Designing a minibinder against a Plasmodium vivax VIR protein

The target was a VIR protein, or possibly one domain of it, from the malaria parasite Plasmodium vivax.

Target sequence: MLKYTIFKINISTNVVITIATEINCKKYPFLENVWKLFVEYNNDTYDPEESLDDLCDDIISEYPERGMNKYQLFCIKLLRNLWHASEVTYDKDMSPSERCSNINKWLYFYRKIDPVPKEFIKKVFNIIVNLEEIIQEYKECKYSPYEEFIEPEKILKLSIFVDNYEVVENVLKHEGHKDFTSCVNYINECATIYRDLNATYCKDNYRKNPKYNSLCEEIKTFNDTYDELSRIPQLSVKLADLNSPIPEDKVPLSSVVKDQTSTAAHFDFLSDPLKSKISTGIGFTPARRLFYGQNRGVKGNNFLDEAEINEIFHNNPNFGNIESDNSTYNIGYHNMEEY

The site ran mainly along a helical stretch at the start of the target chain, where greasy side chains lay between charged ones. The binder had 94 residues and three helices.

Starting binder: SSDDLTPEEIAEIKREAHEELREFLKKYDDLYDEEVERRAETGDDDEDEFDDWLELLERAYAKELTETLRRQLAKLGDNYDEQLDLFFELFDEM

In silico complex, binder last:
């Protein structure tokens, strides 16, 4: 019973990542590093010698509600990401503040899929603060839930641009780059988002409510980054001025209408940049195989790795076509135990 | 081009996708429930054999779910925004 419930959640989450990765592979392939990072943060494997499961069990035991143990795997992932980021992933490419920002982006994405209570997440972050083994600069990472922004999906899209502008710069310097057109489209989408947010929340004096200060600072950061990019002399394209009048090909009307209704109900942001980055992650299956198969021991197979999934879906007549292709259940699974 | 879908065609594709997903989810819930019931009725308490069966069910579930979603989304052609919209509607249903 509990094993079946957990398997459905884990499988559904992994299928979401796989499919979103495939869709987004063609939209924004140049942003693959974001997807590698989210795949790594979402990896199911952990090192039992670090006692992360014990720490998570202690946190869960503080809750009187039943069923909080379903968040044990999430807790292990978050602790590992906060802890290992201080020791392992810090070898080269990411400052502590960038890493903290990316963990908080991953948390926003994760909670859209599996809505872990924010208070549980806060307790996990508090454990990191109290651990003697963690150096001080990594204890500065705080839980900063993106859903507290007024337009969290739009802000997160702009934040991803800011974090990855060097990748964008590299593509734009090479007009023959295979991703050049999609990169121009990405920049225009971000510019459209900026113009909408700036006009709605930041330009009019009656809209200078203090609750918009965080949003307006975030889009100012985007504007500054976009402006720096636009001044690079080796670009093969001239970027549009963000402060010009809105282009006639405004964001589709459904986008404007959805701001009032769809933002609360759906993952519109996940359909844009994060979903794009997840779709590129199909090529990142090796990390999942390394962590999942090696660290969990030999208790039998837990998940198919990406190579096995690809064989099942495309080329493997031994397993996949018999079991699922016909929708007839290949009654053998169901009835083999009864025979 | 496959981008030339009318709003009515898109709505029908979405309706069919939701229906097929419900049939898929019911199929696997029924397979699980029937095996649990069979084990209770026959007194079969071999947990290792049940775990092996459950691993096979997991593989079949993951494979068929992915194939079903790919097929449904492909009907929207290269409209990646519509594909992502439908995909997350379907995920919300799961």
């Amino acid at each position: 019973m509990l094993k079946y419930t957990i398997f459905k959640i884990n499988i559904s989450t992994n299928v979401v990542i796989t499919i979103a990765t495939e869709i987004n592979c063609k939209k924004y392939p140049f942003l693959e590093n974001v997807w590698k990072l989210f795949v790594e943060y979402n990896n199911d494997t952990y090192d039992p010698e670090e006692s992360l499961d014990d720490l998570c069990d202690d946190i869960i035991s503080e809750y009187p509600e039943r069923g909080m143990n379903k968040y044990q795997l999430f807790c292990i992932k978050l602790l590992r990401n906060l802890w290992h980021a201080s020791e392992v992933t810090y070898d080269k490419d990411m400052s502590p503040s960038e890493r903290c920002s990316n963990i908080n982006k991953w948390l926003y994405f994760y909670r859209k899929i599996d809505p872990v209570p924010k208070e549980f997440i806060k307790k996990v972050f508090n454990i990191i603060v109290n651990l003697e083994e963690i150096i001080q600069e990594y204890k500065e990472c705080k839980y900063s839930p993106y859903e507290e922004f007024i337009e969290p999906e739009k802000i997160l899209k702009l934040s991803i641009f800011v974090d990855n502008y060097e990748v964008v710069e590299n593509v734009l310097k090479h007009e023959g780059h295979k991703d050049f057109t999609s990169c121009v489209n990405y920049i225009n989408e971000c510019a459209t988002i900026y113009r909408d947010l700036n006009a709605t929340y930041c330009k009019d004096n009656y809209r200078k409510n203090p609750k918009y200060n965080s949003l307006c600072e975030e889009i100012k950061t985007f504007n500054d980054t976009y402006d720096e990019l636009s001044r690079i002399p080796q670009l093969s394209v001239k970027l549009a001025d963000l402060n010009s009048p809105i282009p006639e090909d405004k964001v589709p009307l459904s986008s404007v209408v959805k701001d009032q209704t769809s933002t609360a109900a759906h993952f519109d942001f996940l359909s844009d940049p994060l979903k794009s980055k997840i779709s590129t992650g199909i090529g990142f299956t090796p990390a999942r195989r390394l962590f999942y198969g090696q660290n969990r021991g030999v208790k039998g197979n837990n998940f198919l790795d990406e190579a096995e999934i690809n064989e099942i879906f495309h080329n493997n007549p031994n397993f996949g076509n018999i079991e699922s292709d016909n929708s007839t259940y290949n009654i053998g699974y169901h009835n083999m135990e009864e025979y | 081009s496959s981008d030339d879908l009318t709003p009515e065609e898109i709505a029908e594709i979405k309706r069919e996708a939701h229906e097929e997903l419900r049939e898929f989810l019911k199929k696997y819930d029924d397979l699980y429930d029937e095996e649990v019931e069979r084990r209770a009725e026959t007194g079969d308490d071999d947990e290792d054999e049940f775990d092996d069966w459950l691993e096979l069910l997991e593989r079949a579930y993951a494979k068929e779910l992915t194939e079903t979603l790919r097929r449904q989304l492909a009907k929207l052609g290269d409209n990646y925004d519509e594909q992502l919209d439908l995909f997350f509607e379907l995920f919300d249903e799961m």

Every structure and every verdict on binding here came from computation, not experiment.

Mutant 1. L84Q+F88E put polar side chains on the binder's third helix, where Leu84 had rested on target Ile23 and Phe88 on target Phe267. The predicted interaction was essentially undisturbed by the pair, and the starting design was kept. Gln84 only grazed the target, while Glu88 settled against target Phe269 in a shifted pose. Binder Phe87 picked up target Ile23, which may have compensated.

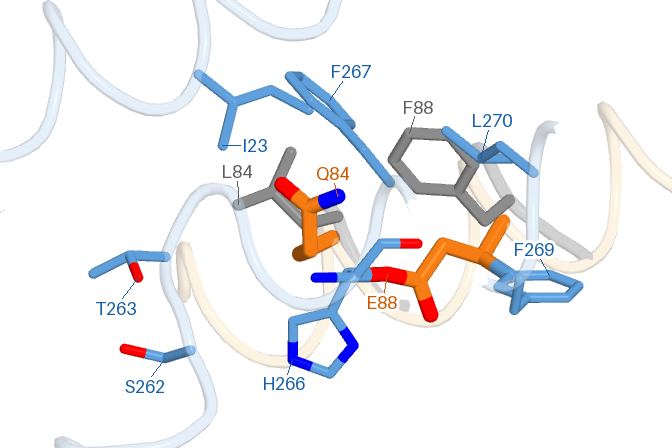
L84Q+F88E near target Ile23, Phe267 and Phe269, with old side chains in gray, new ones in orange and target residues in blue. The close-ups each come from a single predicted structure, whose polar contacts are dashed; only those that persist from model to model count as bonds in the text.

Mutant 2. E49L+E58L+Y61I+F88S altered the second and third helices. Binder Glu49 had no regular partner, but Glu58 had touched target Phe7, Tyr61 had covered target Phe7, Lys8 and Ile11, and Phe88 had met target Phe267. Swapped into the starting design, these changes severely impaired predicted binding and were dropped. No reliable pose emerged. Losing two aromatic rings may have hurt, though no single change could be blamed.

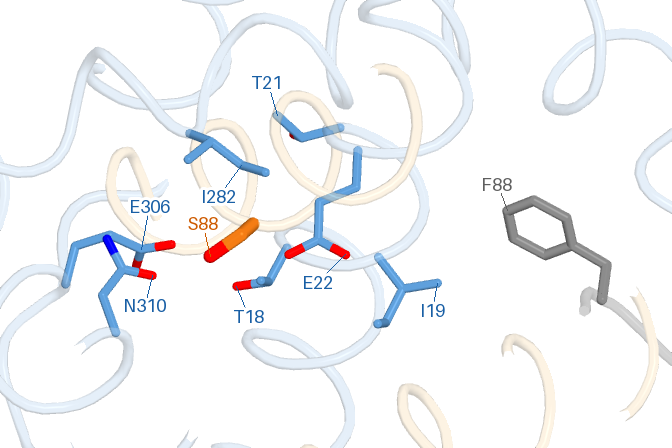
F88S overlaid on the earlier pose, with target Thr18, Ile19 and Glu22.

Mutant 3. In L56I+E58D+R70Q+Q83M, binder Leu56 had lacked a steady contact, Glu58 had touched target Phe7, and Gln83 target Ile23. Binder Arg70 had leaned on target Ile19 and formed a salt bridge with Glu22. With these changes in place, the target was predicted to be engaged worse than by the starting design, which stayed. Gln70 traded the salt bridge for a hydrogen bond, and binder Tyr28 and Asp29 lost their hydrogen bonds to target Tyr4. Those losses plausibly outweighed new packing on target Ile11 and Ile312.

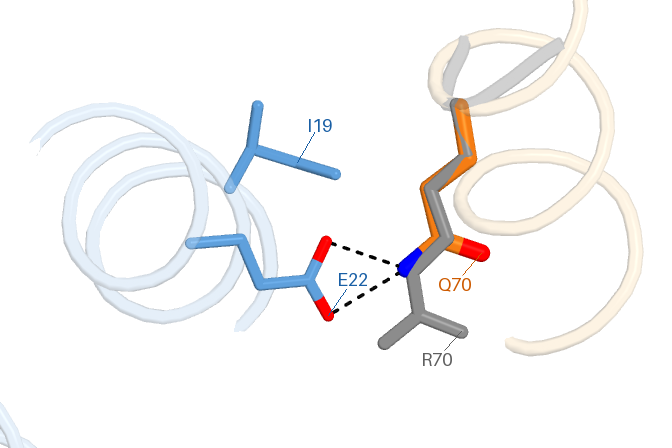
R70Q with target Ile19 and Glu22.

Mutant 4. E67D+D92L replaced acidic binder residues on the second and third helices, neither in lasting contact with the target. The modelled interaction was left about the same, so neither change was kept. The pose moved, but the new side chains found no partners either, which probably explained the indifference.

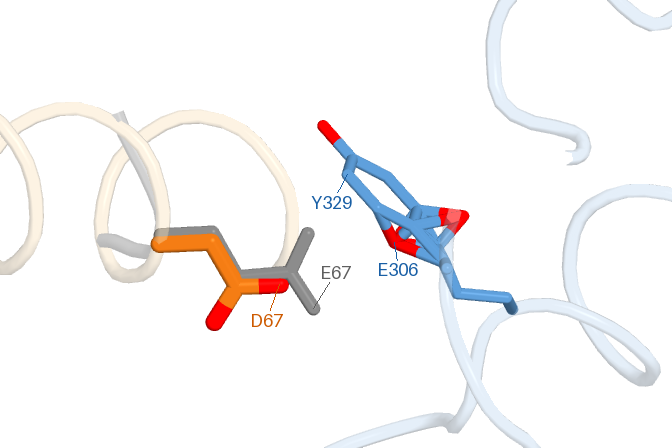
E67D with target Glu306 and Tyr329.

Mutant 5. W53R+D92G also concerned two binder positions without steady target contacts. Swapped into the starting design, the pair did not appreciably alter predicted binding and was set aside. Neither new residue engaged the target. Binder Leu57 slipped off target Tyr4 and Phe7, suggesting that its packing was dispensable in this pose.

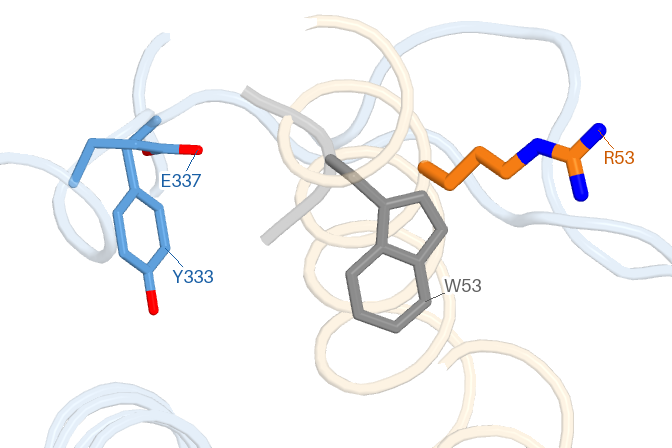
W53R with target Tyr333 and Glu337.

Mutant 6. E49H+W53L+L56I+K63L fell entirely on the binder's second helix. Lys63 had brushed target Gly320, and the others had no consistent contacts. With all four in place, the target was engaged far worse in the model than by the starting design, and the changes were discarded. The binder could not be placed with confidence, and the old contacts did not explain why.

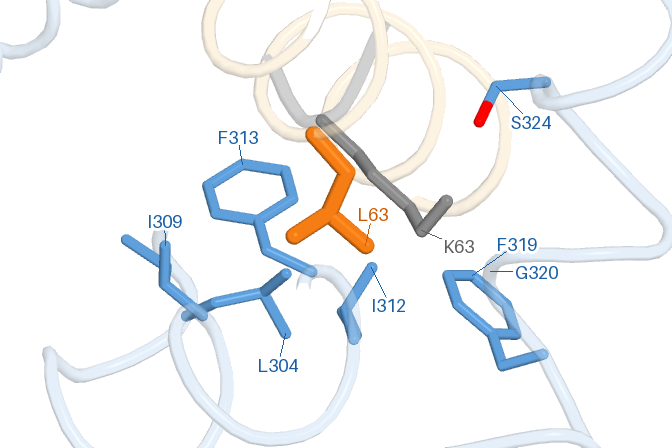
K63L overlaid on the earlier pose, with target Leu304, Phe319 and Gly320.

Mutant 7. K27I+Y28L+E34G+L54I mostly altered the first helix. Binder Tyr28 had made a backbone hydrogen bond to target Tyr4, Leu54 had sat against target Lys3 and Phe7, and the other two had no stable partners. These changes left the computed interaction roughly level and were not carried forward. The binder docked differently, with Leu28 on target Phe7 and Lys8, and Ile54 on Phe7. One set of contacts had apparently replaced another of similar worth.

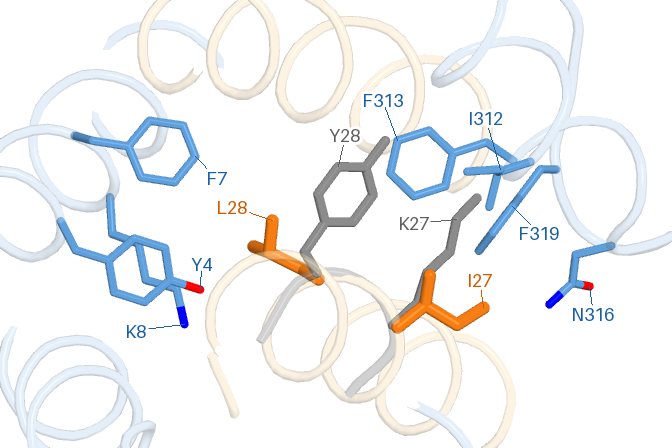
K27I+Y28L with target Tyr4, Phe7 and Lys8.

Mutant 8. D44N+E58L changed a binder loop residue with no steady contact, along with the second-helix glutamate that lay on target Phe7. Swapped into the starting design, the pair boosted predicted binding, giving a new best design so far. Leu58 nestled among target Tyr4, Lys8 and Ile11, and binder Tyr61 gained a hydrogen bond to target Ser12, although some neighboring packing was lost. Leucine probably suited this largely greasy patch better than a charge, which is costly to bury. Asn44 remained unengaged, but its contribution was not tested separately. E58L had also been in mutant 2, a reminder that a group's result says little about each member.

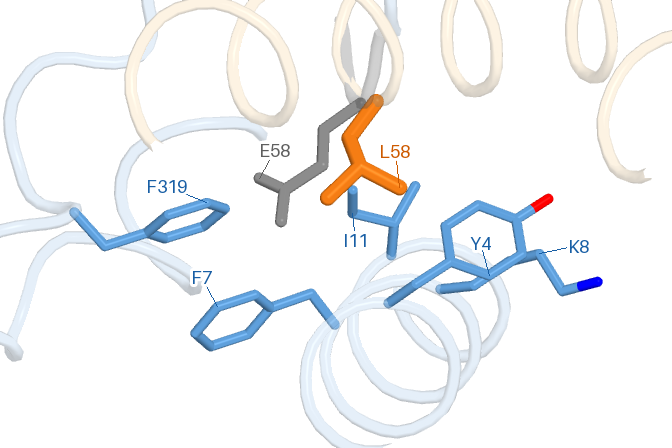
E58L with target Tyr4, Phe7, Lys8 and Ile11.

Mutant 9. L57F+A62V+D81V+D85L made the binder more hydrophobic. Leu57 had touched target Tyr4, Ala62 had skimmed target Ile11 and Val15, and Asp85 had no fixed partner. Asp81 had formed a salt bridge with target Lys27 and a hydrogen bond with His266, close to the like-charged Asp268. With these changes in place, predicted engagement was far worse than for the best design so far, which was retained. Phe57 still met target Tyr4 and Val62 reached Ile11, but Val81 and Leu85 held nothing. Losing the polar links at position 81 may have contributed, as may the lost contacts from binder Tyr28 to target Tyr4 and from Leu58 to target Lys8.

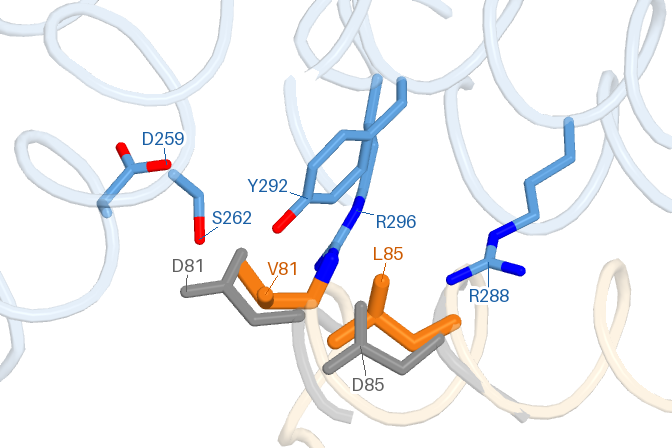
D81V+D85L with target Asp259, Ser262 and Arg288.

Mutant 10. Y32F+K63R made two conservative swaps. Binder Tyr32 had packed against target Met1 and Tyr4 and hydrogen-bonded to the Met1 backbone, while Lys63 had no steady contact. The predicted interaction was largely undisturbed, and the pair was not adopted. In a different pose, Phe32 kept both packing partners without the hydrogen bond, and Arg63 stayed free. The ring therefore seemed to matter more than its hydroxyl.

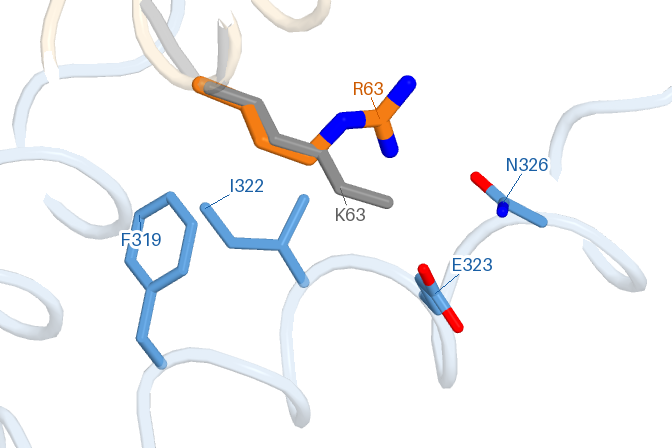
K63R with target Phe319, Ile322 and Glu323.

Mutant 11. Y80I+D81W changed the beginning of the third helix, where Tyr80 had covered target Ile23, Lys26 and Lys27, and Asp81 had bonded to target Lys27 and His266. Due to this pair, the modelled interaction was reinforced, and both were carried forward. Ile80 kept the two lysines, while Trp81 lay against target Lys27 and Glu189. Farther along, binder Phe91 gained target Phe109 and Lys112, and binder Asp92 formed a salt bridge with that lysine. The broad tryptophan ring and the reseated helix may together have repaid the lost bonds.

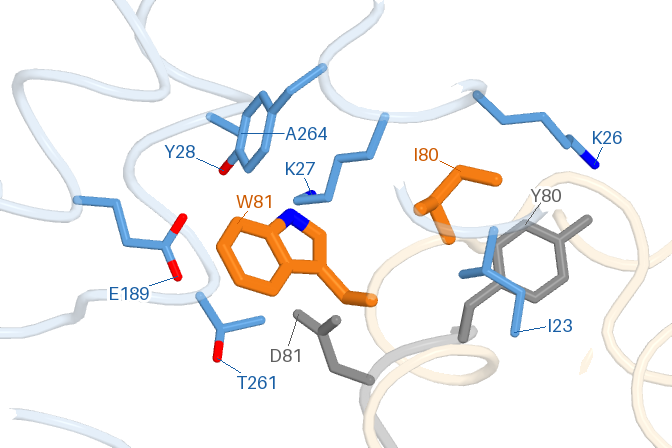
Y80I+D81W with target Ile23, Lys26, Lys27 and Glu189.

Mutant 12. I80Y+F87L restored tyrosine where binder Ile80 had touched target Lys26 and Lys27, and shrank Phe87, which had spanned target Val16, Ile19, Ala20 and Ile23. Swapped into the best design so far, the pair sharply impaired predicted binding and was rejected. Leu87 no longer reached target Ile23, though Tyr80 did. Binder Trp81 lost target Glu189, and Phe91 lost target Phe109 and Lys112. Despite some new contacts, the helix seemed to have settled less favorably.

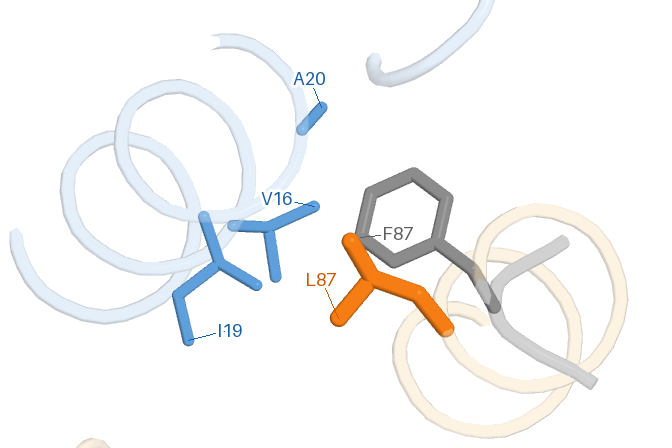
F87L with target Val16, Ile19 and Ala20.

Mutant 13. L56R+I80Y+F87L+F91A repeated those two changes and added two more. Binder Leu56 had grazed target Leu304 and Ile312, and Phe91 had contacted target Val16, Phe109, Lys112 and Ile113. With all four in place, the target was predicted to be engaged better than by the best design so far, so all were kept. Arg56 had no steady partner, Ala91 retained target Val16 and Ile113, and binder Leu84 and Phe88 gained target Ala20, with Phe88 also reaching Val16. The contrast with mutant 12 pointed to L56R, F91A or both. Perhaps a small residue at 91 let the Leu87-bearing helix seat more closely.

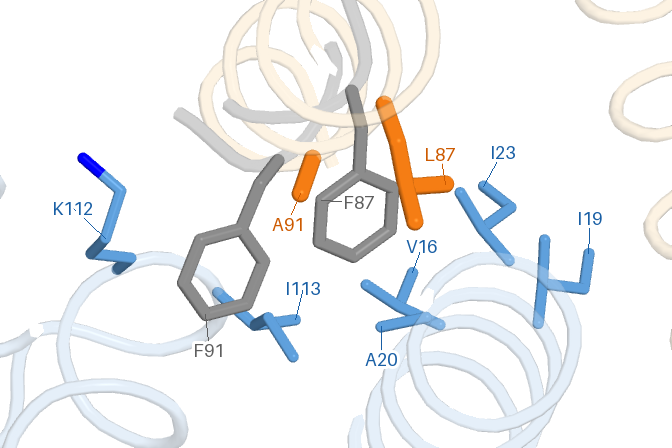
F87L+F91A with target Val16, Ile19, Ala20 and Ile113.

Mutant 14. W81D+Q83V replaced binder Trp81, which had rested on target Lys27 and Lys157 and hydrogen-bonded to Glu189, and Gln83, which had touched target Ile23. Due to these changes, the predicted interaction was reinforced, and both were kept. Asp81 recovered its salt bridge with target Lys27, albeit near the negative Glu189. Val83 offered target Ile23 a fully nonpolar partner. Either could have supplied the gain.

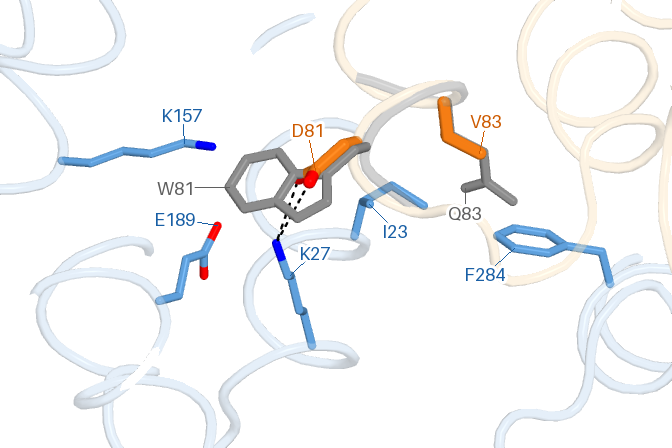
W81D+Q83V with target Ile23, Lys27, Lys157 and Glu189.

Mutant 14 was the best design overall, with predicted binding far better than at the start. Its net changes were D44N+L56R+E58L+Q83V+F87L+F91A, since positions 80 and 81 had returned to their starting residues.

Final binder: SSDDLTPEEIAEIKREAHEELREFLKKYDDLYDEEVERRAETGNDDEDEFDDWLERLLRAYAKELTETLRRQLAKLGDNYDEVLDLLFELADEM

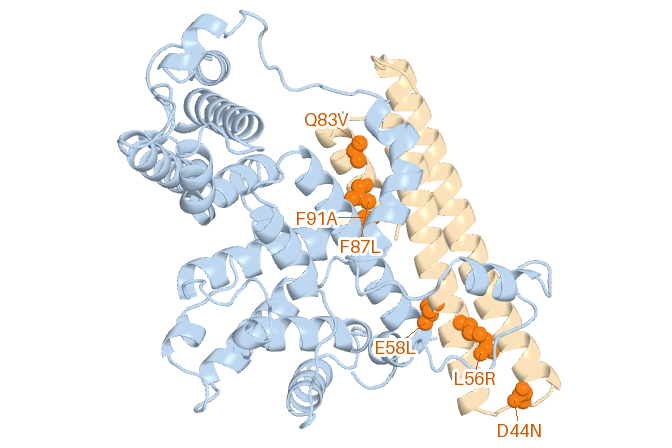
The final complex, with the target in pale blue, the binder in pale orange and side chains that differ from the start as orange spheres.

The predictions favored a hydrophobic binder face edged with complementary charges. Leu58 and Tyr61 covered the patch around target Tyr4, Phe7, Lys8 and Ile11, beside an aromatic ring at binder position 32. On the third helix, Tyr80, Val83, Leu84, Leu87 and Phe88 followed the target from Lys27 back to Val16, with Leu87 favored only alongside Ala91 and Arg56. Binder Asp29, Asp51, Arg70 and Asp81 paired with target Lys8, Lys3, Glu22 and Lys27, respectively, although position 81 also accommodated tryptophan.

The predictions disfavored combinations that removed the rings at binder positions 61 and 88, neutralized Arg70, or put aliphatic side chains at 81 and 85. They also warned against assuming that second-helix residues with little target contact could be freely rewritten. Because every mutant carried several changes, these preferences applied to combinations more firmly than to any one residue.